Target, an XRE family transcriptional regulator from Enterobacterales (possibly a single domain of it): MLKSSEVKLAKIIADLAIFLEFTSEELLDPDAAVEAMEQVAAELQLLDDEERSNLANIFIDLSNEYEGDKSEYVRDLPESLGLI

Starting binder, a 121-residue nanobody: QVQLVESGGGLVQAGGSLRLSCAASGFISRISILAWYRQAPGKEREWVAAINYSGSSTRYADSVKGRFTISRDNAKNTVYLQMNSLKPEDTAVYYCNVEEPLYAGGSINYWGQGTQVTVSA

The two are predicted to dock like this:
Amino acid sequence: MLKSSEVKLAKIIADLAIFLEFTSEELLDPDAAVEAMEQVAAELQLLDDEERSNLANIFIDLSNEYEGDKSEYVRDLPESLGLI
Amino acid sequence: QVQLVESGGGLVQAGGSLRLSCAASGFISRISILAWYRQAPGKEREWVAAINYSGSSTRYADSVKGRFTISRDNAKNTVYLQMNSLKPEDTAVYYCNVEEPLYAGGSINYWGQGTQVTVSA
């Protein structure tokens, strides 16, 4: 029922994560960026196994919408966020 | 997915020098730690040296301090181990390692296939 909104929300998460990882350290402290993403991971761990698997697959599909390091980073999000 | 390929190993006489290279492909996060390990025949793998992503912090095992230097070239995504004043006890397979912390906790360790260094008396 909410598959379209799930993809949109995952896209938002991916784009914010990319901002946090790829913004220059002169503008954004990398440690603060990691702390923010750790909070995201903690919330996502509250999902059940099916929800985590579905979200992981969405991130893998979304990675194809990015290029280079950003695509690789998004493809790695399921593991780094503990969804798999 | 990070792939690591070591090169630069070989046979060298005691007192000689070698420079190992580790070419990385794929994305390496800014919080990763890059390192060299080695494993001599019949021994456990041991840590040799580490460098943070920016290159601002380096650390060495006591057995190699003053003789080995770890460095990196971010433009080439390559880590180096300059090995000077080599001794027969430095004989080992040398492995490149990247440790990437995970947001959910823990870390992923990526390893190369290793490069043989043999130091003859």

The site is largely helical and rich in acidic side chains. The binder's CDR1 loop meets the target around Glu21, Phe22, Val34 and Tyr73, while CDR3 lies against target Met37 and Glu79 to Leu81. Residues are numbered sequentially along each chain, not by an antibody scheme. All structures and binding effects here are computed, and none has been tested experimentally.

Each design makes replacements in the binder and is compared with the parent sequence, the best one so far.

## Design 1: positions 31 and 102

The replacements p.Ile31Tyr and p.Leu102Asp alter residues resting on target Val34 and Ser80, respectively. When they enter the parent sequence, predicted binding weakens. No reliable pose emerges. Tyrosine may be awkward beside Val34, or aspartate may be repelled by the acidic surface.

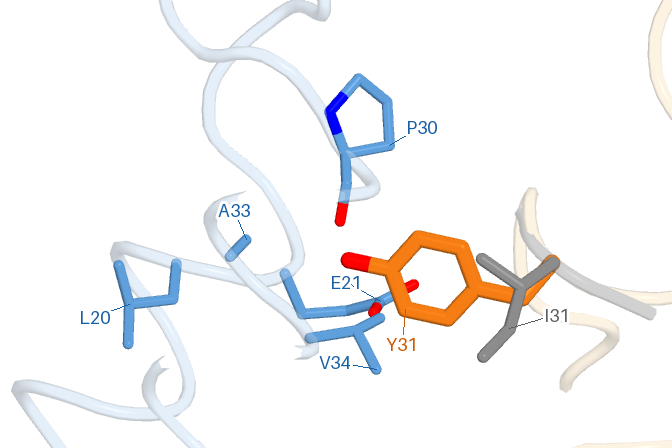
p.Ile31Tyr overlaid on the parent pose near target Pro30 and Val34, with the old side chain gray, the new one orange and target residues blue. Throughout, dashed lines are the polar contacts of just the one model drawn; the text follows the consensus of the predictions, so the two can differ.

## Design 2: positions 27 and 104

Here p.Phe27Tyr changes a ring lying against target Glu21, Phe22, Asp69 and Tyr73, and p.Ala104Ser changes a residue that touches target Leu81 and shares a backbone hydrogen bond with Ser80. For this pair, the model expects binding to hold. Tyr27 adds a hydrogen bond to target Glu21 and contact with Glu72, while Ser104 keeps the backbone bond but leaves Leu81. Gain and loss may cancel, and the parent stays.

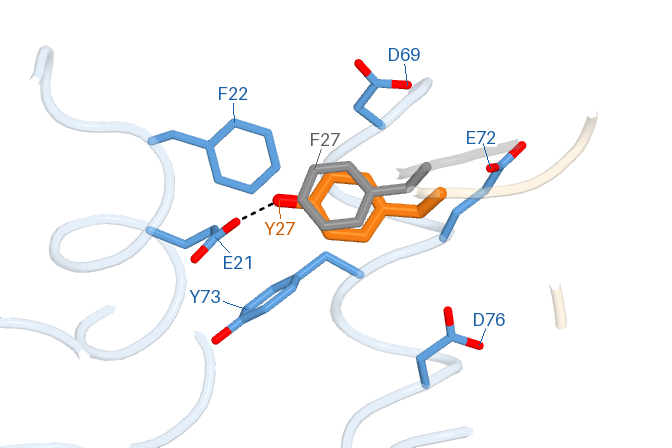
p.Phe27Tyr among target Glu21, Phe22, Asp69 and Tyr73.

## Design 3: positions 27 and 103

This design combines p.Phe27Gly, at the ring beside target Phe22, with p.Tyr103Arg. Binder Tyr103 nestles against target Met37, Ser80 and Leu81, hydrogen-bonding to Tyr73 and, backbone to backbone, to Ser80. The predicted affinity goes down. The binder cannot be placed with confidence, plausibly because both loops lose an aromatic anchor.

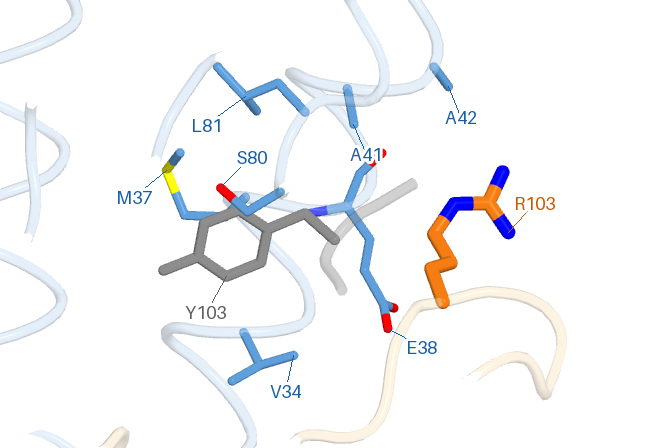
p.Tyr103Arg overlaid on the parent pose near target Met37, Ser80 and Leu81.

## Design 4: positions 31 and 104

Next, p.Ile31Arg and p.Ala104Gly alter the contacts with target Val34 and Leu81. Together they are expected to leave affinity intact. Arg31 still leans on Val34, as its long aliphatic stem allows. Gly104 loses Leu81 but keeps the backbone bond to target Ser80, which needs no side chain. The parent is retained.

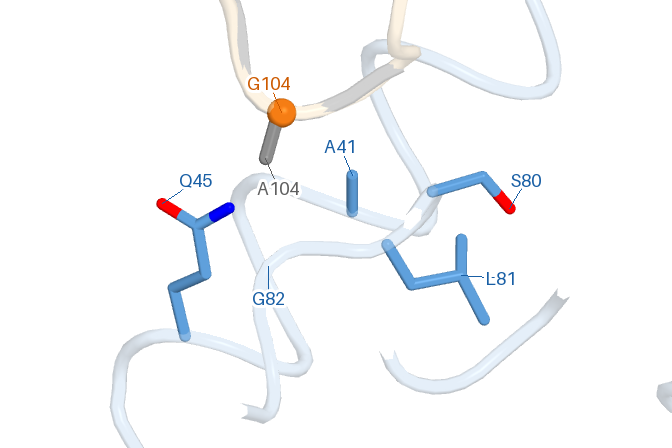
p.Ala104Gly beside target Ser80 and Leu81.

## Design 5: positions 102 and 103

The replacements p.Leu102Phe and p.Tyr103Arg change neighbors that both lie on target Ser80. The computed binding call is a loss, and the pose is uncertain. Arginine might seem suited to an acidic target, but it probably substitutes poorly for a ring against target Met37 and Leu81. The bulkier Phe102 could also be responsible.

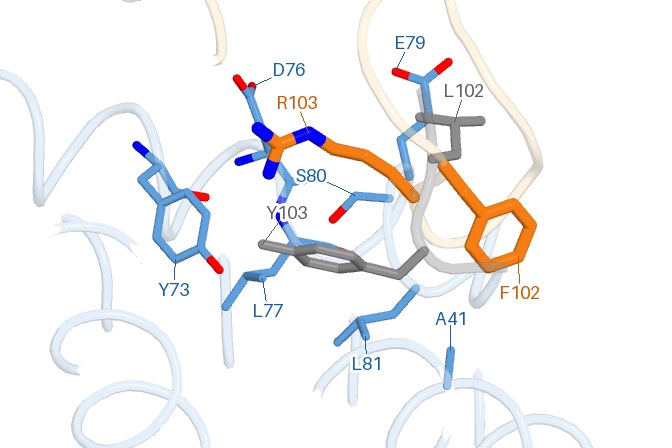
p.Tyr103Arg and p.Leu102Phe overlaid on the parent pose near target Tyr73, Ser80 and Leu81.

## Design 6: positions 27 and 103

With p.Phe27Leu and p.Tyr103Ala, aliphatic groups replace the rings facing target Phe22 and Met37, respectively. Per the model, this probably impairs recognition. No dependable pose results, suggesting that hydrophobic character alone is insufficient at one or both positions.

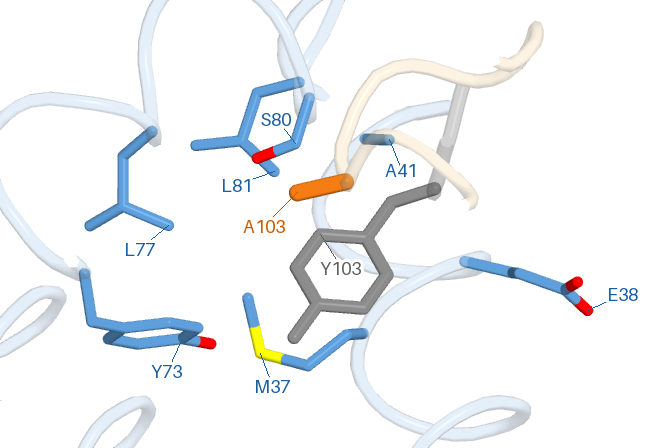
p.Tyr103Ala overlaid on the parent pose near target Met37, Tyr73 and Leu81.

## Design 7: positions 102 and 104

Here p.Leu102Val shortens the side chain on target Ser80, and p.Ala104Leu enlarges the one on Leu81. When both are introduced, modeled binding weakens. The complex has no convincing arrangement. Leucine may crowd a spot where alanine, serine and glycine fit, or valine may cover Ser80 poorly.

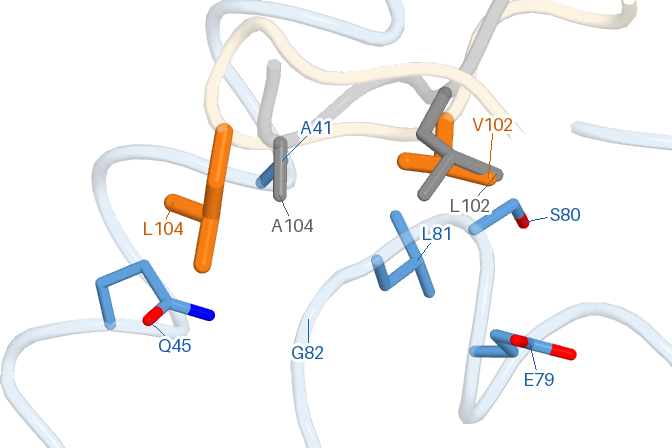
p.Ala104Leu and p.Leu102Val overlaid on the parent pose near target Ser80 and Leu81.

## Design 8: positions 30 and 102

Binder Arg30 hydrogen-bonds to the backbone of target Leu20, Glu21 and Thr23 and lies against Glu21 and Pro30. For p.Arg30His, joined by p.Leu102Glu at the contact with target Ser80, the model expects binding to fall. The pose is unresolved. Histidine probably lacks the reach for those backbone carbonyls, and Glu102 brings negative charge toward target Glu79.

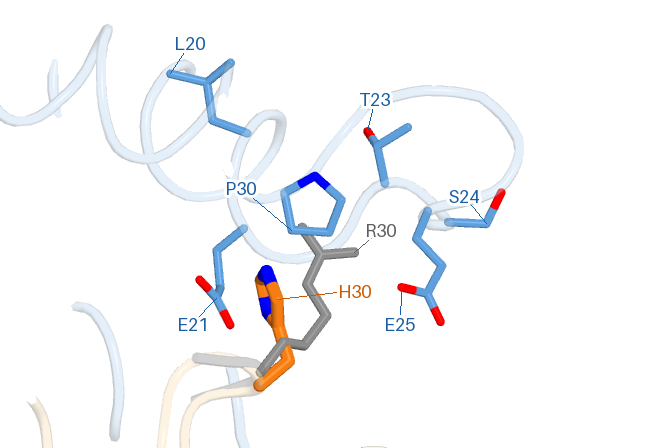
p.Arg30His overlaid on the parent pose near target Leu20, Glu21 and Thr23.

## Design 9: positions 30 and 102

Now p.Arg30Asp reverses the charge facing the target backbone around Glu21, while p.Leu102Ile reshapes the side chain on target Ser80. The affinity forecast points down, again without a trustworthy pose. Aspartate cannot donate hydrogen bonds to carbonyls, a likely cost, although Ile102 may contribute.

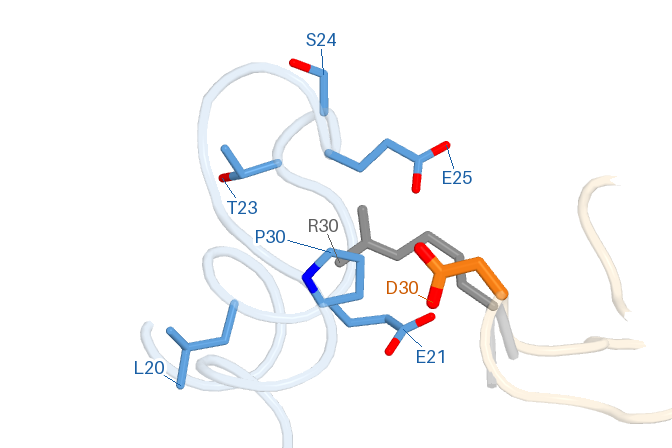
p.Arg30Asp overlaid on the parent pose near target Leu20, Glu21 and Thr23.

## Design 10: positions 31 and 53

This design pairs p.Ile31Arg, at the contact with target Val34, and p.Tyr53Arg, at a CDR2 residue with no stable target contact. The pair is expected to raise affinity. Arg31 keeps Val34 and forms a salt bridge with target Glu38, Arg53 grazes target Glu21, and binder Arg30 slips off target Pro30. Added positive charge probably suits the acidic site. Since Arg31 brought no net gain alongside Gly104, it cannot take sole credit. This becomes the parent sequence.

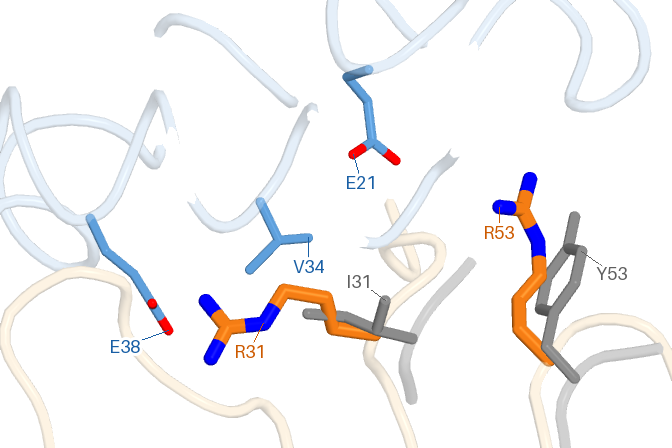
p.Ile31Arg and p.Tyr53Arg with target Glu21, Val34 and Glu38.

## Design 11: positions 102 and 109

Here p.Leu102Gly removes the side chain on target Ser80, and p.Asn109Asp changes a residue with no lasting target contact. The predicted binding call is a loss. Gly102 only brushes Ser80, and binder Ala104 leaves target Leu81, although Tyr103 gains contact with target Glu38. A looser CDR3 or the extra negative charge could explain the result.

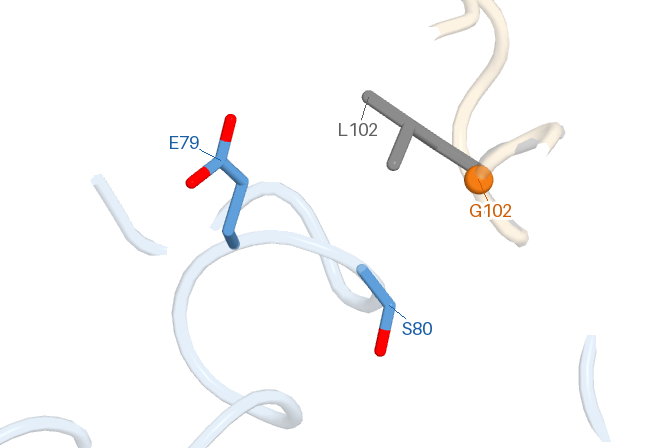
p.Leu102Gly beside target Glu79 and Ser80.

## Design 12: positions 52 and 100

The replacements p.Asn52Lys and p.Glu100Asp affect residues that make no consistent target contact in the parent. Per the model, they probably enhance recognition by a large margin. Lys52 forms a salt bridge with target Asp31, while Asp100 stays uninvolved. Binder Ser29 now hydrogen-bonds to target Glu21, and binder Arg30 and Ser54 settle against target Pro30. The bridge may seat CDR1 and CDR2 more closely, though neither replacement is tested alone. Both pass into the new parent sequence.

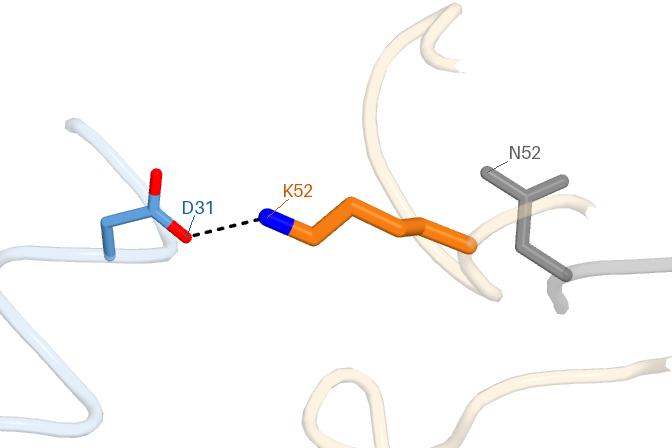
p.Asn52Lys with target Asp31.

## Design 13: positions 29 and 102

Next, p.Ser29Asn alters the hydrogen-bond partner of target Glu21, and p.Leu102Ile alters the contact with target Ser80. When they enter the parent sequence, predicted binding weakens. Asn29 loses the bond and scarcely reaches Glu21. Ile102 still meets Ser80, but binder Tyr103 leaves target Glu38. Even conservative changes seem able to disturb this fit.

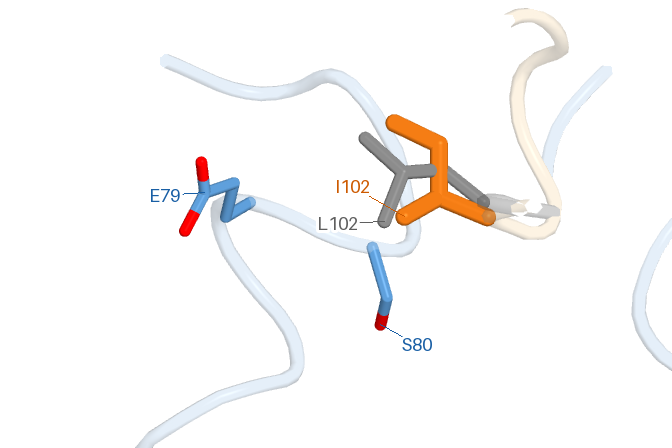
p.Leu102Ile beside target Glu79 and Ser80.

## Design 14: positions 56 and 109

Neither p.Ser56Gly nor p.Asn109Asp replaces a residue in regular contact with the target. For this pair, the model expects binding to fall. The new residues stay clear of the target too, so contacts do not explain the result. Loop flexibility or net charge may matter.

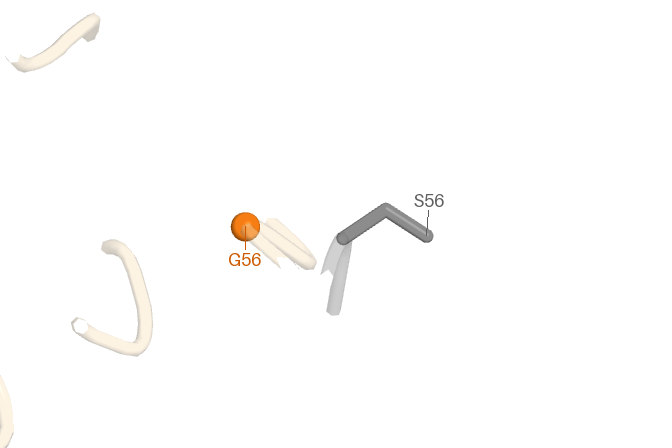
p.Ser56Gly, with no target residue near enough to be drawn.

## Design 15: positions 54 and 55

Binder Ser54 rests on target Glu25 and Pro30, and the Gly55 backbone hydrogen-bonds to Glu25. With p.Ser54His and p.Gly55Ile, the affinity estimate goes down. His54 keeps Pro30 and hydrogen-bonds to target Asp31, which Ile55 just skims. Both lose Glu25, and binder Tyr103 loses target Glu38. The larger residues probably reshape this CDR2 turn.

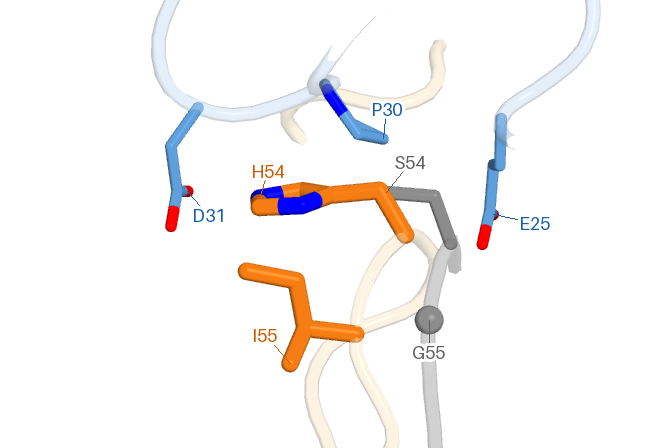
p.Ser54His and p.Gly55Ile near target Glu25, Pro30 and Asp31.

## Design 16: positions 27 and 30

In this parent, binder Phe27 also touches target Glu72 and bonds to it through the backbone, while Arg30 still grips the target backbone around Glu21. The replacements p.Phe27Met and p.Arg30Lys are expected to leave affinity intact. Both reproduce the earlier contacts. Flexible methionine apparently fills the ring's space, and lysine supplies a long, positive hydrogen-bond donor. The parent stays.

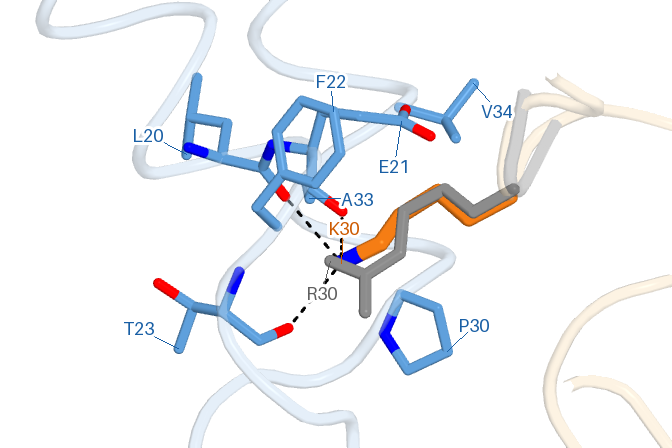
p.Arg30Lys near target Leu20, Glu21, Thr23 and Pro30.

## Design 17: positions 54 and 108

Here p.Ser54Gly trims the residue on target Glu25 and Pro30, and p.Ile108Glu puts an acid where isoleucine touches target Glu79. The computed binding call is no change. Gly54 makes only faint contact, Glu108 sits near the like-charged Glu79, and binder Asp100 approaches target Asp76. A new salt bridge from binder Arg31 to Asp76 may offset these costs. The parent is retained.

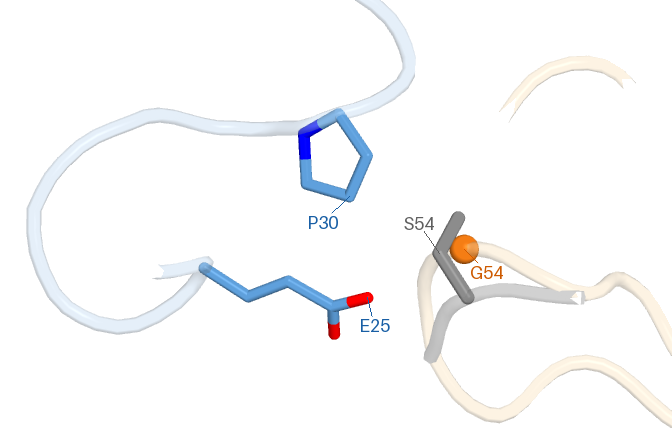
p.Ser54Gly beside target Glu25 and Pro30.

## Design 18: positions 56 and 100

The replacements p.Ser56Asp and p.Asp100Arg change the charge at positions without a firm target contact. Per the model, they probably impair recognition severely. Arg100 lies against target Asp76 and forms salt bridges with it and Glu79, while Asp56 remains out of contact. However, binder Lys52 loses target Asp31, Ser29 loses Glu21, and Ser54 loses Pro30. Arg100 may pull the binder out of register, or Asp56 may disturb nearby Lys52. New salt bridges need not repay what is lost elsewhere.

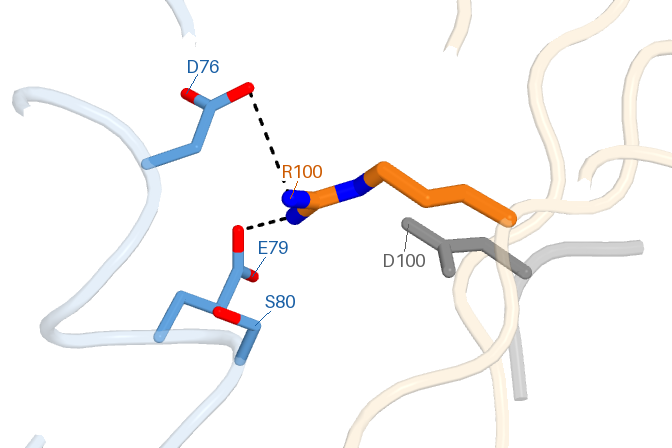
p.Asp100Arg near target Asp76, Glu79 and Ser80.

## Design 19: positions 27 and 55

This design combines p.Phe27Tyr, at the ring beside target Phe22 and Tyr73, with p.Gly55Leu, at the backbone link to target Glu25. When both are introduced, modeled binding weakens. Tyr27 keeps the ring's contacts and hydrogen-bonds to target Glu21, while Leu55 keeps the Glu25 bond and reaches target Pro30. Yet binder Ser29 loses Glu21 and Tyr103 loses target Glu38. Tyr27 appeared tolerated earlier, so suspicion falls on Leu55, though in this parent the tyrosine might compete with Ser29.

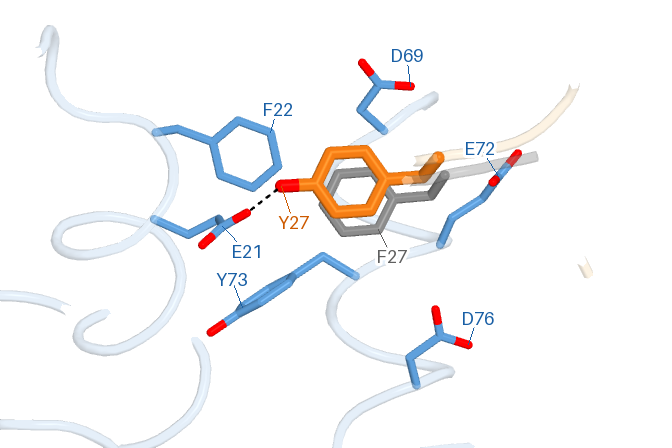
p.Phe27Tyr among target Glu21, Phe22, Glu72 and Tyr73.

## The resulting sequence and its interface

Design 12 is the best overall, carrying p.Ile31Arg, p.Asn52Lys, p.Tyr53Arg and p.Glu100Asp: QVQLVESGGGLVQAGGSLRLSCAASGFISRRSILAWYRQAPGKEREWVAAIKRSGSSTRYADSVKGRFTISRDNAKNTVYLQMNSLKPEDTAVYYCNVEDPLYAGGSINYWGQGTQVTVSA

It is predicted to bind far better than the starting nanobody, with moderate confidence in the modeled interface.

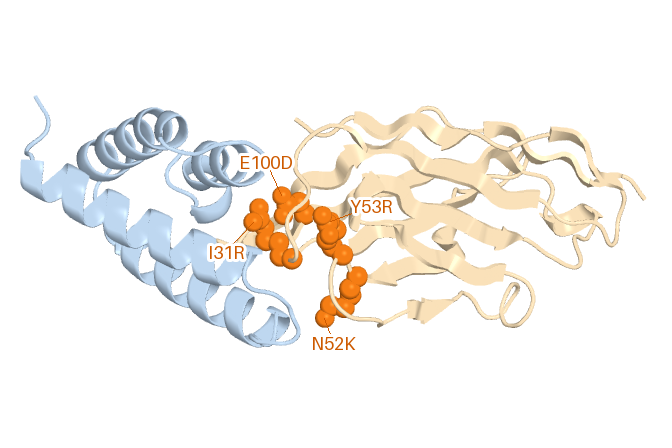
The whole final complex, with the target pale blue, the binder pale orange and the side chains that differ from the start as orange spheres.

Because replacements come in pairs, preferences at single positions are inferences. In CDR1, the predictions favor a large, mostly nonpolar residue at 27, such as phenylalanine or methionine, against target Phe22 and Tyr73. They favor serine at 29 for target Glu21, and arginine or lysine at 30 for the neighboring target backbone. Arginine at 31 covers target Val34, although its bridge to Glu38 is absent from the final model.

In CDR2, they favor lysine at 52 facing target Asp31, a small residue at 54 and glycine at 55 beside target Glu25. Arg53 may add useful charge without a close contact. In CDR3, they favor Leu102, Tyr103 and a small residue at 104, which hold the target around Met37, Ser80 and Leu81. Position 108 appears more forgiving.

The predictions argue against replacing Leu102 or Tyr103, shortening the side chain at 30, adding bulk at 55 or 104, and placing aspartate at 109. Positive charge seems to suit this acidic target when it adds to the existing contacts, and is best avoided where it may displace them, as at 100 and 103.